# Shaping a minibinder against a thioredoxin family protein

The target is a thioredoxin family protein from a Gemmatimonadota bacterium.

Target sequence: MKSCSVELVYFSGCPNAGLARDNIRAALLEVGRDDRWVEWDQEEAATPARYKPFSSPTVLVNGQDVQDVMGSPGTGMGRSCRAGDTPSVHQIVKAIRGNG

Starting binder sequence: SVFDEFPDAVLRAIEPLPDGRSYSLLFEYPEGPRVNFRVRLSRAQARRIARALARAPDGTLSIEEAARLA

Predicted complex (target, then binder):
């Protein structure tokens, strides 16, 4: 299986980015991959415009929001910086394994 | 070394991880992305890097500096 990209999108000041990092790390450990991911701060001018409409935090696997997979409760009214909407370990693991 | 994988980046941050022997390094590219990567370092290695980051005028270390300190 080719390598799988993981990206964290957040804005600075969002209190939930730390939990998202913890969940990414746990998911990567569970699937046996290197503990590596890319981060995009939505407030940086250099961050490409396509990342700026996402809510914070959003985790992308191969460019797809992990909360848009089948059965994810995170779709609908758009996500904001709420603690309950942070991508879970299970959602990230499912996205990594489902992108085979 | 891990630093060879990020030749165009600078090191922005180092954070200890709960296992007591690994650290999260945050690499930053001029074009905007940051990359989080886990490494195993001794406490002495990590302390040298953290002290150098704290003293750096822009808060970053070049890859060459970070590799030398590790």
């Amino acid at each position: 299986m080719k390598s799988c990209s993981v990206e964290l999108v957040y804005f600075s000041g969002c209190p939930n980015a730390g939990l998202a990092r913890d969940n990414i790390r746990a998911a990567l450990l569970e699937v046996g991959r290197d503990d590596r991911w890319v981060e995009w701060d939505q407030e940086e001018a250099a961050t490409p415009a396509r990342y700026k409409p996402f809510s914070s935090p959003t985790v992308l696997v191969n460019g797809q929001d992990v909360q848009d997979v089948m059965g994810s409760p995170g779709t609908g009214m758009g996500r904001s910086c709420r603690a309950g909407d942070t991508p879970s370990v299970h959602q990230i693991v499912k996205a990594i394994r489902g992108n085979g | 070394s891990v630093f060879d994988e990020f030749p165009d980046a600078v090191l922005r941050a180092i954070e200890p991880l709960p296992d007591g022997r690994s650290y999260s390094l945050l690499f930053e590219y001029p074009e905007g992305p940051r990359v989080n990567f886990r490494v195993r370092l001794s406490r002495a290695q990590a302390r040298r890097i953290a002290r150098a980051l704290a003293r750096a005028p822009d808060g970053t270390l070049s890859i060459e500096e970070a590799a030398r300190l590790a």

All structures and binding changes here are computed predictions, not laboratory measurements.

## The binder's second and third strands

Is Glu28Lys, in the starting binder, predicted to be a gain-of-affinity mutation?

Result: Yes, predicted affinity improves greatly. Glu28, on the second strand, has no lasting contact with the target, whereas Lys28 forms a salt bridge with target Glu44. Reversing the charge probably turns repulsion into attraction. Meanwhile, binder Pro33 gains contact with target Val38, and binder Val35 loses target Arg36. This candidate becomes the reference, the design that new candidates build on and are compared with.

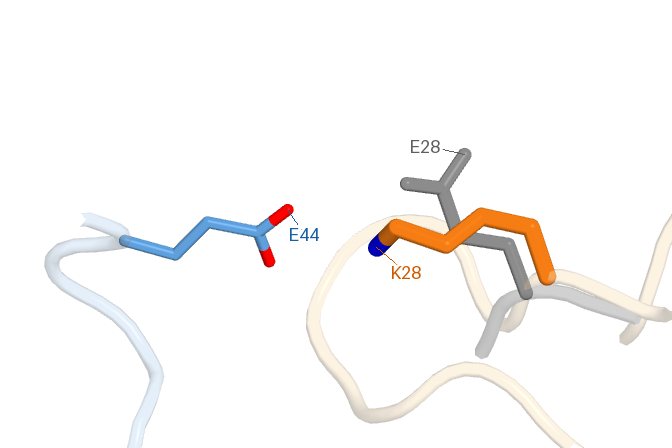
Glu28Lys beside target Glu44, with the old side chain in gray, the new one in orange and the target in blue. Throughout, dashed lines are the polar contacts of just the one model drawn; the text follows the consensus of the predictions, so the two can differ.

Does Phe6Trp+Arg34Tyr+Asn36Ala+Phe37Leu weaken or strengthen modelled binding?

Result: It weakens it, so the reference stays. The binder's third strand keeps its backbone hydrogen bonds to the target, but side-chain contacts suffer. Tyr34 gives up arginine's hydrogen bond to target Tyr10 and trades a salt bridge with target Glu44 for a hydrogen bond. Ala36 loses asparagine's hydrogen bond to target Glu39, and Leu37 loses target Asp35. Trp6, like Phe6, only grazes target Arg36. Any of the four could contribute.

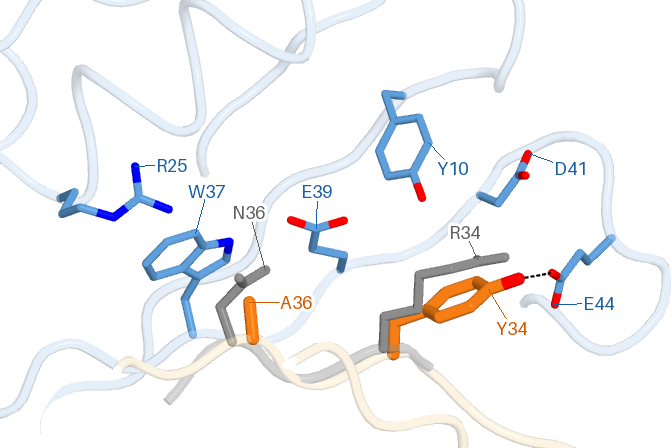
Arg34Tyr and Asn36Ala with target Tyr10, Trp37, Glu39 and Glu44.

What does Arg38Lys do to the binder's predicted affinity?

Result: It lowers it, and Arg38 stays. Both residues, on the third strand, lie against target Asp35 and hydrogen-bond to its backbone, but only arginine also reaches target Leu29. The charge is unchanged, so arginine's length and broad, flat tip may be what matters.

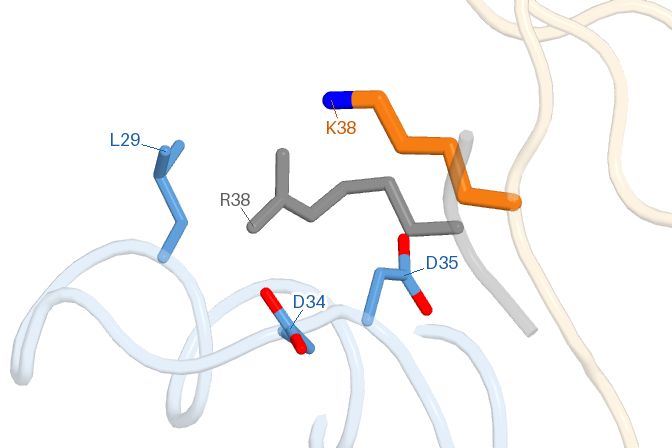
Arg38Lys near target Leu29 and Asp35.

Does Lys28Arg+Pro33Leu hurt predicted binding?

Result: Yes, severely, and neither mutation is kept. In the reference, binder Lys28 pairs with target Glu44 and Pro33 rests on target Val38 and Trp40. The swaps preserve charge and hydrophobic character respectively, yet the candidate cannot be placed reliably on the target, leaving no contacts to explain why.

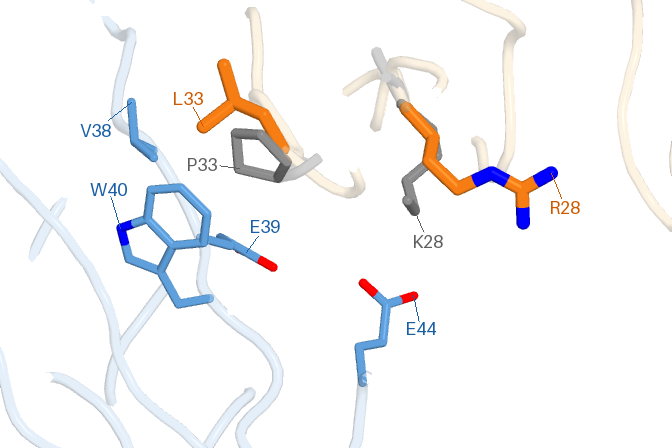
Pro33Leu and Lys28Arg with target Val38, Trp40 and Glu44.

True or false: with Pro33Arg+Phe37Val, the binder is predicted to bind less well than the reference.

Result: False; it is predicted to bind better and becomes the reference. Arg33 keeps proline's contacts with target Val38 and Trp40, plausibly because arginine's long side chain lies well against aromatic rings. The smaller Val37 holds target Arg36 but releases Asp35. Binder Arg34 gains a salt bridge with target Asp41, and both it and Asn36 settle against target Glu39, while binder Ser24 loses its hydrogen bond to target Arg25. This comparison cannot divide the credit.

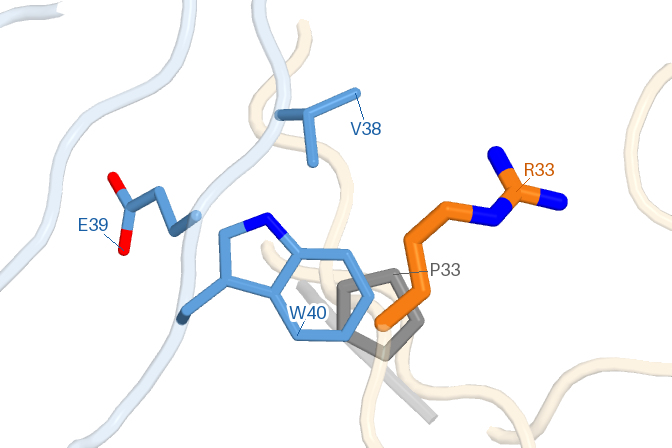
Pro33Arg beside target Val38, Glu39 and Trp40.

## The loop facing the target's helix

If the reference acquired Leu17Phe+Pro18Ala+Arg34Val+Ala52Glu, which way would predicted binding move?

Result: Upward, and this becomes the reference. Leu17, in a binder loop, touches target Arg25; the larger Phe17 also covers Leu28 on the same helix. Ala18 brushes target Leu29, which proline did not steadily reach, and helical position 52 remains out of contact. Val34 keeps its backbone hydrogen bond and packing with target Glu39 but sheds arginine's links to Tyr10, Asp41 and Glu44.

The binder also shifts. Its Asp19 meets target Leu29, and its Ser24 engages target Arg25 and Trp37. Binder Lys28, Arg33 and Asn36 lose, respectively, the Glu44 salt bridge, the Val38 contact and the packing on Glu39. Better coverage of the helix may outweigh these losses, though no single mutation can be credited.

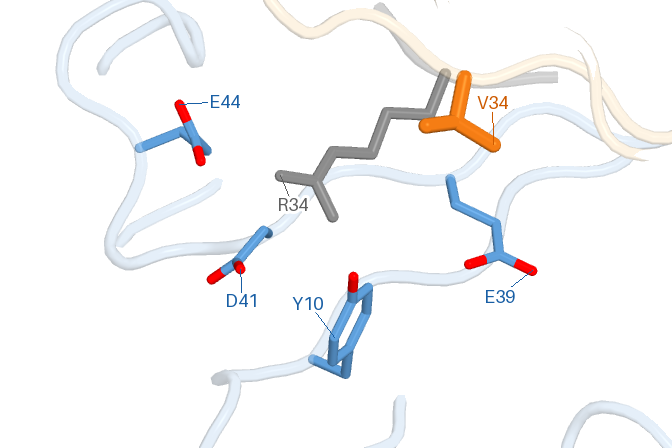
Arg34Val with target Tyr10, Glu39, Asp41 and Glu44.

Is Phe17Asp predicted to be a gain-of-affinity mutation?

Result: No, predicted affinity falls sharply, and Phe17 stays. Asp17 forms a salt bridge with target Arg25 but abandons Leu28. The binder moves, gaining some contacts, including a salt bridge from its Arg38 to target Asp35, while its Asp19, Ser24 and Val34 lose their packing. Exposed charge pairs compete with water and apparently cannot replace a ring covering this patch.

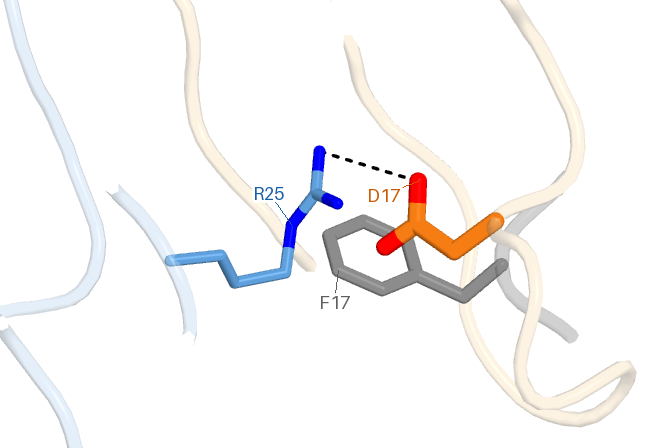
Phe17Asp beside target Arg25, with the old binder laid onto the new pose.

## The target's strand and its surroundings

Does Glu5Ile+Ala18Phe+Val34Ile+Asn36Tyr weaken or strengthen modelled binding?

Result: It weakens it greatly, and the reference stands. No trustworthy arrangement of the complex emerges. Chemically, Ile5 cannot keep the salt bridge that Glu5, in a binder loop, makes with target Arg36. The other three add bulk near target Leu29, Glu39 and Trp37, so crowding is also possible.

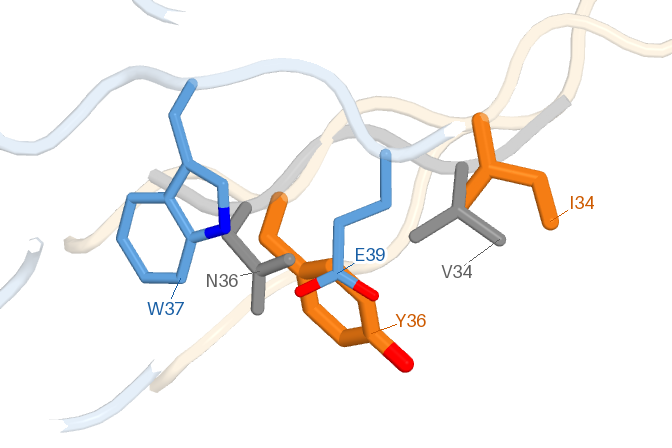
Asn36Tyr and Val34Ile with target Trp37 and Glu39.

What does Glu5Phe+Arg33Lys do to predicted affinity?

Result: It lowers it substantially, so both are dropped. Phe5 loses the salt bridge to target Arg36 with nothing steady in its place, and binder Val37 loses that arginine too. Lys33 leaves target Trp40 and only skims Val38. Positive charge alone seems insufficient to hold the tryptophan, although either mutation could drive the decline.

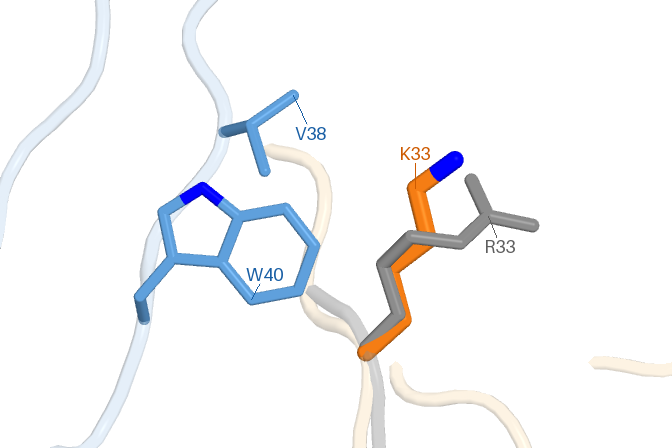
Arg33Lys near target Val38 and Trp40.

Does Glu5Asn+Phe17Ile+Val35Gln+Asn36Glu hurt predicted binding?

Result: Yes, badly, and the reference is retained. The binder's position is too uncertain to read contacts from. Asn5 removes the charge facing target Arg36, Ile17 removes the ring on Arg25 and Leu28, and Gln35 replaces a valine lightly touching target Trp37 and Val38. Glu36 might also repel target Glu39, asparagine's hydrogen-bond partner.

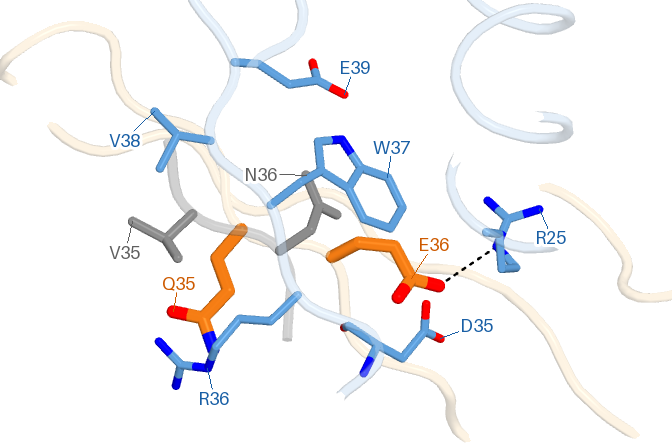
Asn36Glu and Val35Gln with target Arg36, Trp37, Val38 and Glu39.

True or false: with Phe6Leu+Arg33Asn, the binder is predicted to bind less well than the reference.

Result: True, so the reference stays. Leu6 loses phenylalanine's faint contact with target Arg36, and the short Asn33 scarcely reaches target Trp40. The latter looks like the greater loss, but the two are not separated here.

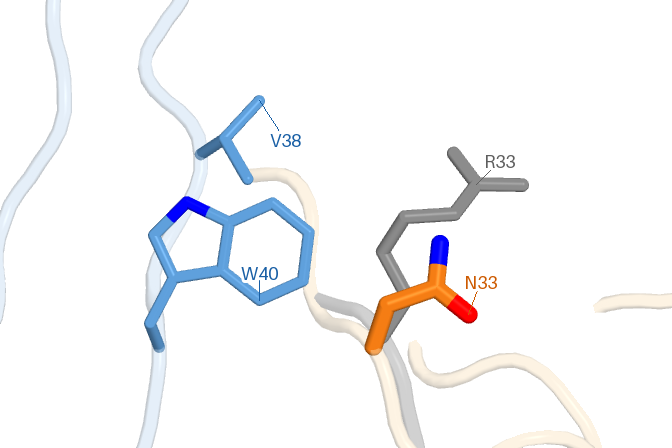
Arg33Asn near target Val38 and Trp40.

If the reference acquired Glu15Tyr, which way would predicted binding move?

Result: Downward, and Glu15 is kept. On the binder's first strand, glutamate lies against target Arg25, which tyrosine only grazes. Binder Phe17 loses target Leu28, and binder Ser24 loses target Arg25 and Trp37, although Arg33 regains target Val38. The bulky, uncharged ring seems to unsettle its neighbors as well as remove a complementary charge.

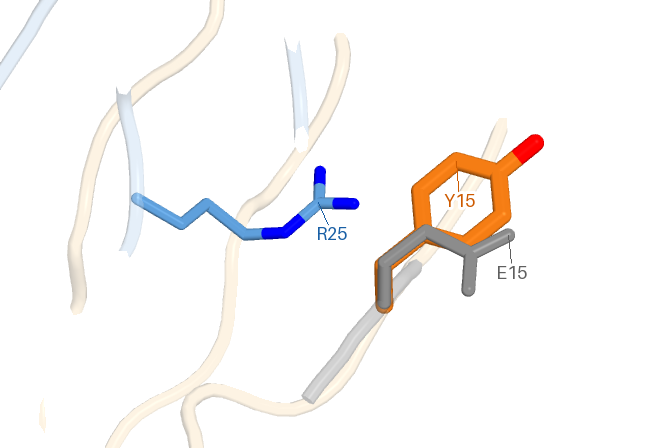
Glu15Tyr beside target Arg25.

Is Asn36Gly predicted to be a gain-of-affinity mutation?

Result: No, it reduces predicted affinity, and Asn36 stays. Glycine preserves the backbone hydrogen bond to target Trp37 but has no side chain to rest on that residue or hydrogen-bond to target Glu39. It may also loosen the strand. Elsewhere, binder Glu15 gains a salt bridge with target Arg25 and Arg33 gains target Val38, while Phe17 loses target Leu28.

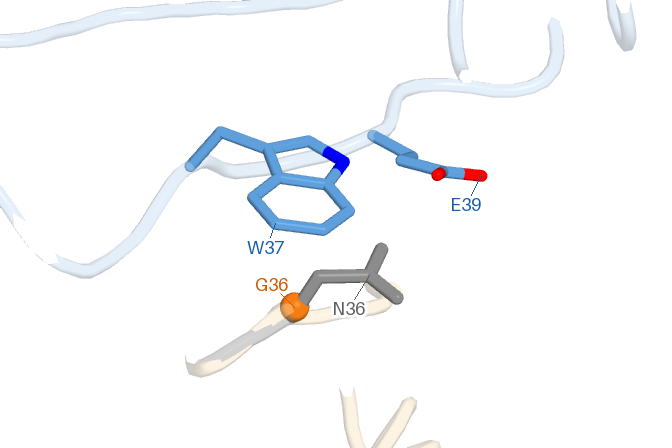
Asn36Gly with target Trp37 and Glu39.

Does Glu5Tyr+Phe6His+Phe17Met+Val34Ile weaken or strengthen modelled binding?

Result: It weakens it markedly, and nothing is carried forward. The complex has no dependable predicted geometry, so the cause is open. The candidate alters two binder residues facing target Arg36, removing the acid at position 5. It also replaces the rigid ring on the target's helix with a flexible chain and enlarges the residue against target Glu39.

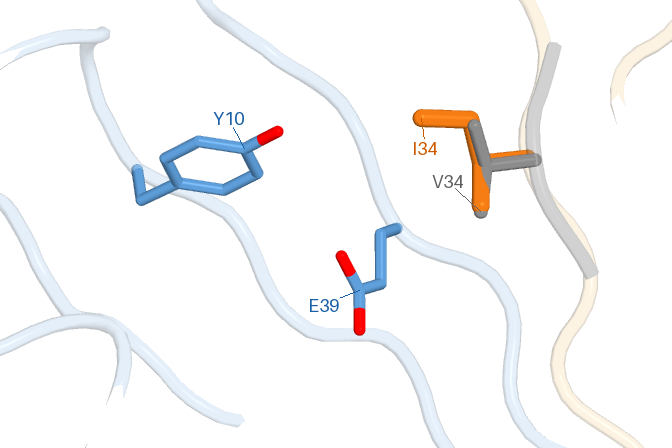
Val34Ile near target Tyr10 and Glu39.

What does Asp19Glu+Arg33Met do to predicted affinity?

Result: It lowers it steeply, leaving the reference in place. Met33 keeps arginine's contact with target Trp40 and adds Val38. However, Glu19 loses aspartate's contact with target Leu29, while binder Phe17 and Ser24 come away from target Leu28 and Trp37. The longer acid may disturb the loop, though methionine's lack of charge could matter too.

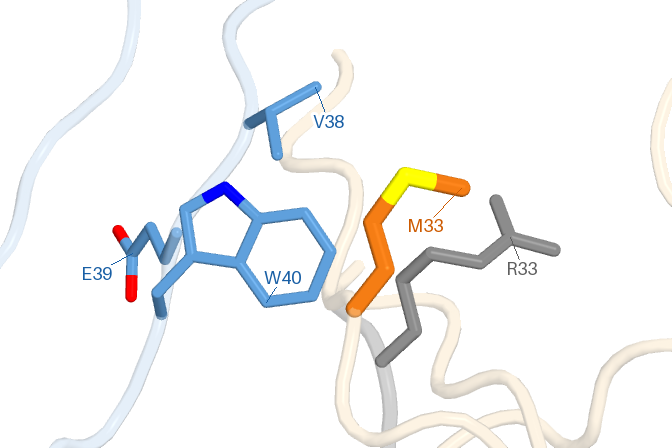
Arg33Met beside target Val38, Glu39 and Trp40.

Does Val37Phe hurt predicted binding?

Result: Yes, and Val37 stays. Restoring the original phenylalanine keeps the contact with target Arg36 and adds Asp35, which also gains a salt bridge from binder Arg38. These extra contacts do not explain the decline. Valine's strong preference for strands is one possible reason.

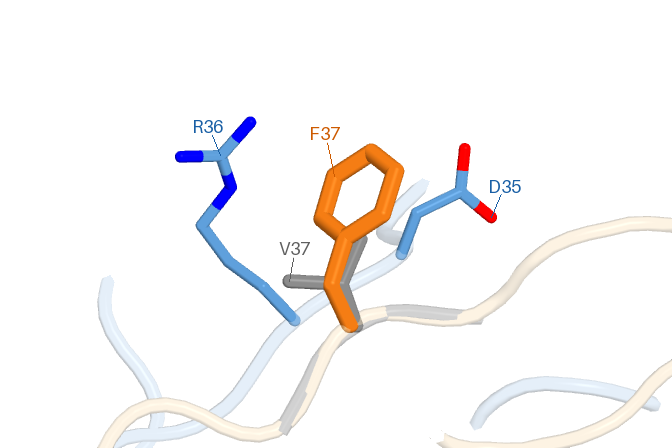
Val37Phe beside target Asp35 and Arg36.

True or false: with Asp19Trp+Glu31Trp+Val35Ile+Asn36Met, the binder is predicted to bind less well than the reference.

Result: True, by a wide margin, so the reference holds. No credible docking is predicted. Large rings replace two loop acids, one against target Leu29 and one just touching target Ala46. Ile35 adds bulk near target Trp37 and Val38, and Met36 cannot reproduce asparagine's hydrogen bond to target Glu39. Their separate effects are unknown.

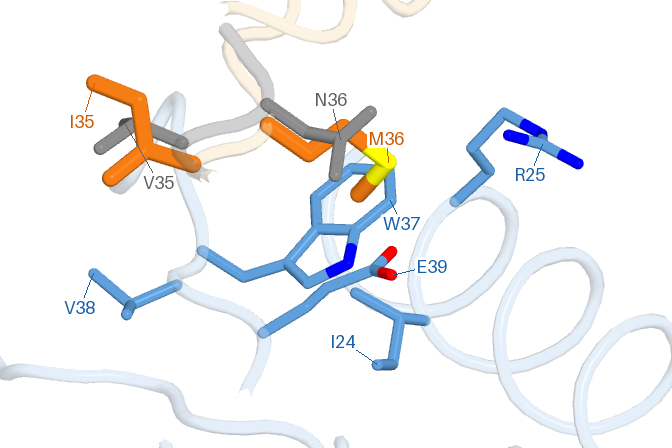
Asn36Met and Val35Ile near target Trp37, Val38 and Glu39, with the candidate laid onto the earlier design's pose.

## What the target asks of a binder

The best design carries Leu17Phe+Pro18Ala+Glu28Lys+Pro33Arg+Arg34Val+Phe37Val+Ala52Glu. Its interface is confidently modelled, and it is predicted to bind far better than the starting binder.

Final sequence: SVFDEFPDAVLRAIEPFADGRSYSLLFKYPEGRVVNVRVRLSRAQARRIARELARAPDGTLSIEEAARLA

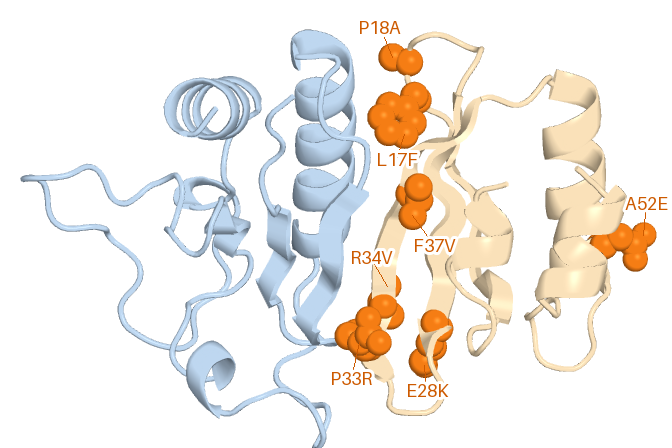
The final complex, with the target in pale blue, the binder in pale orange and side chains that differ from the start as orange spheres.

The predictions favor a binder strand whose positions 34, 36 and 38 pair backbone to backbone with target Glu39, Trp37 and Asp35. Single mutations support Asn36 for side-chain packing and hydrogen bonding, a compact Val37 against target Arg36, and arginine over lysine at 38.

Against the target's helix, they favor the hydrophobic Phe17 over Arg25 and Leu28, with the acidic Glu15 beside Arg25. Lysine at binder position 28 is favored early on, although its salt bridge is absent from the final complex.

Support is less direct for binder Glu5 pairing with target Arg36, Arg33 lying on Trp40, Val34 on Glu39 and Asp19 on Leu29, because these change only alongside other mutations. Binder Ser24, touching target Arg25 and Trp37, is never varied.

The predictions argue against trading the ring at binder position 17 for an acid, putting bulky aromatics at 15 or 37, or stripping the side chain from 36. They also fall with every candidate that replaces Glu5 or Asn36, making both worth preserving.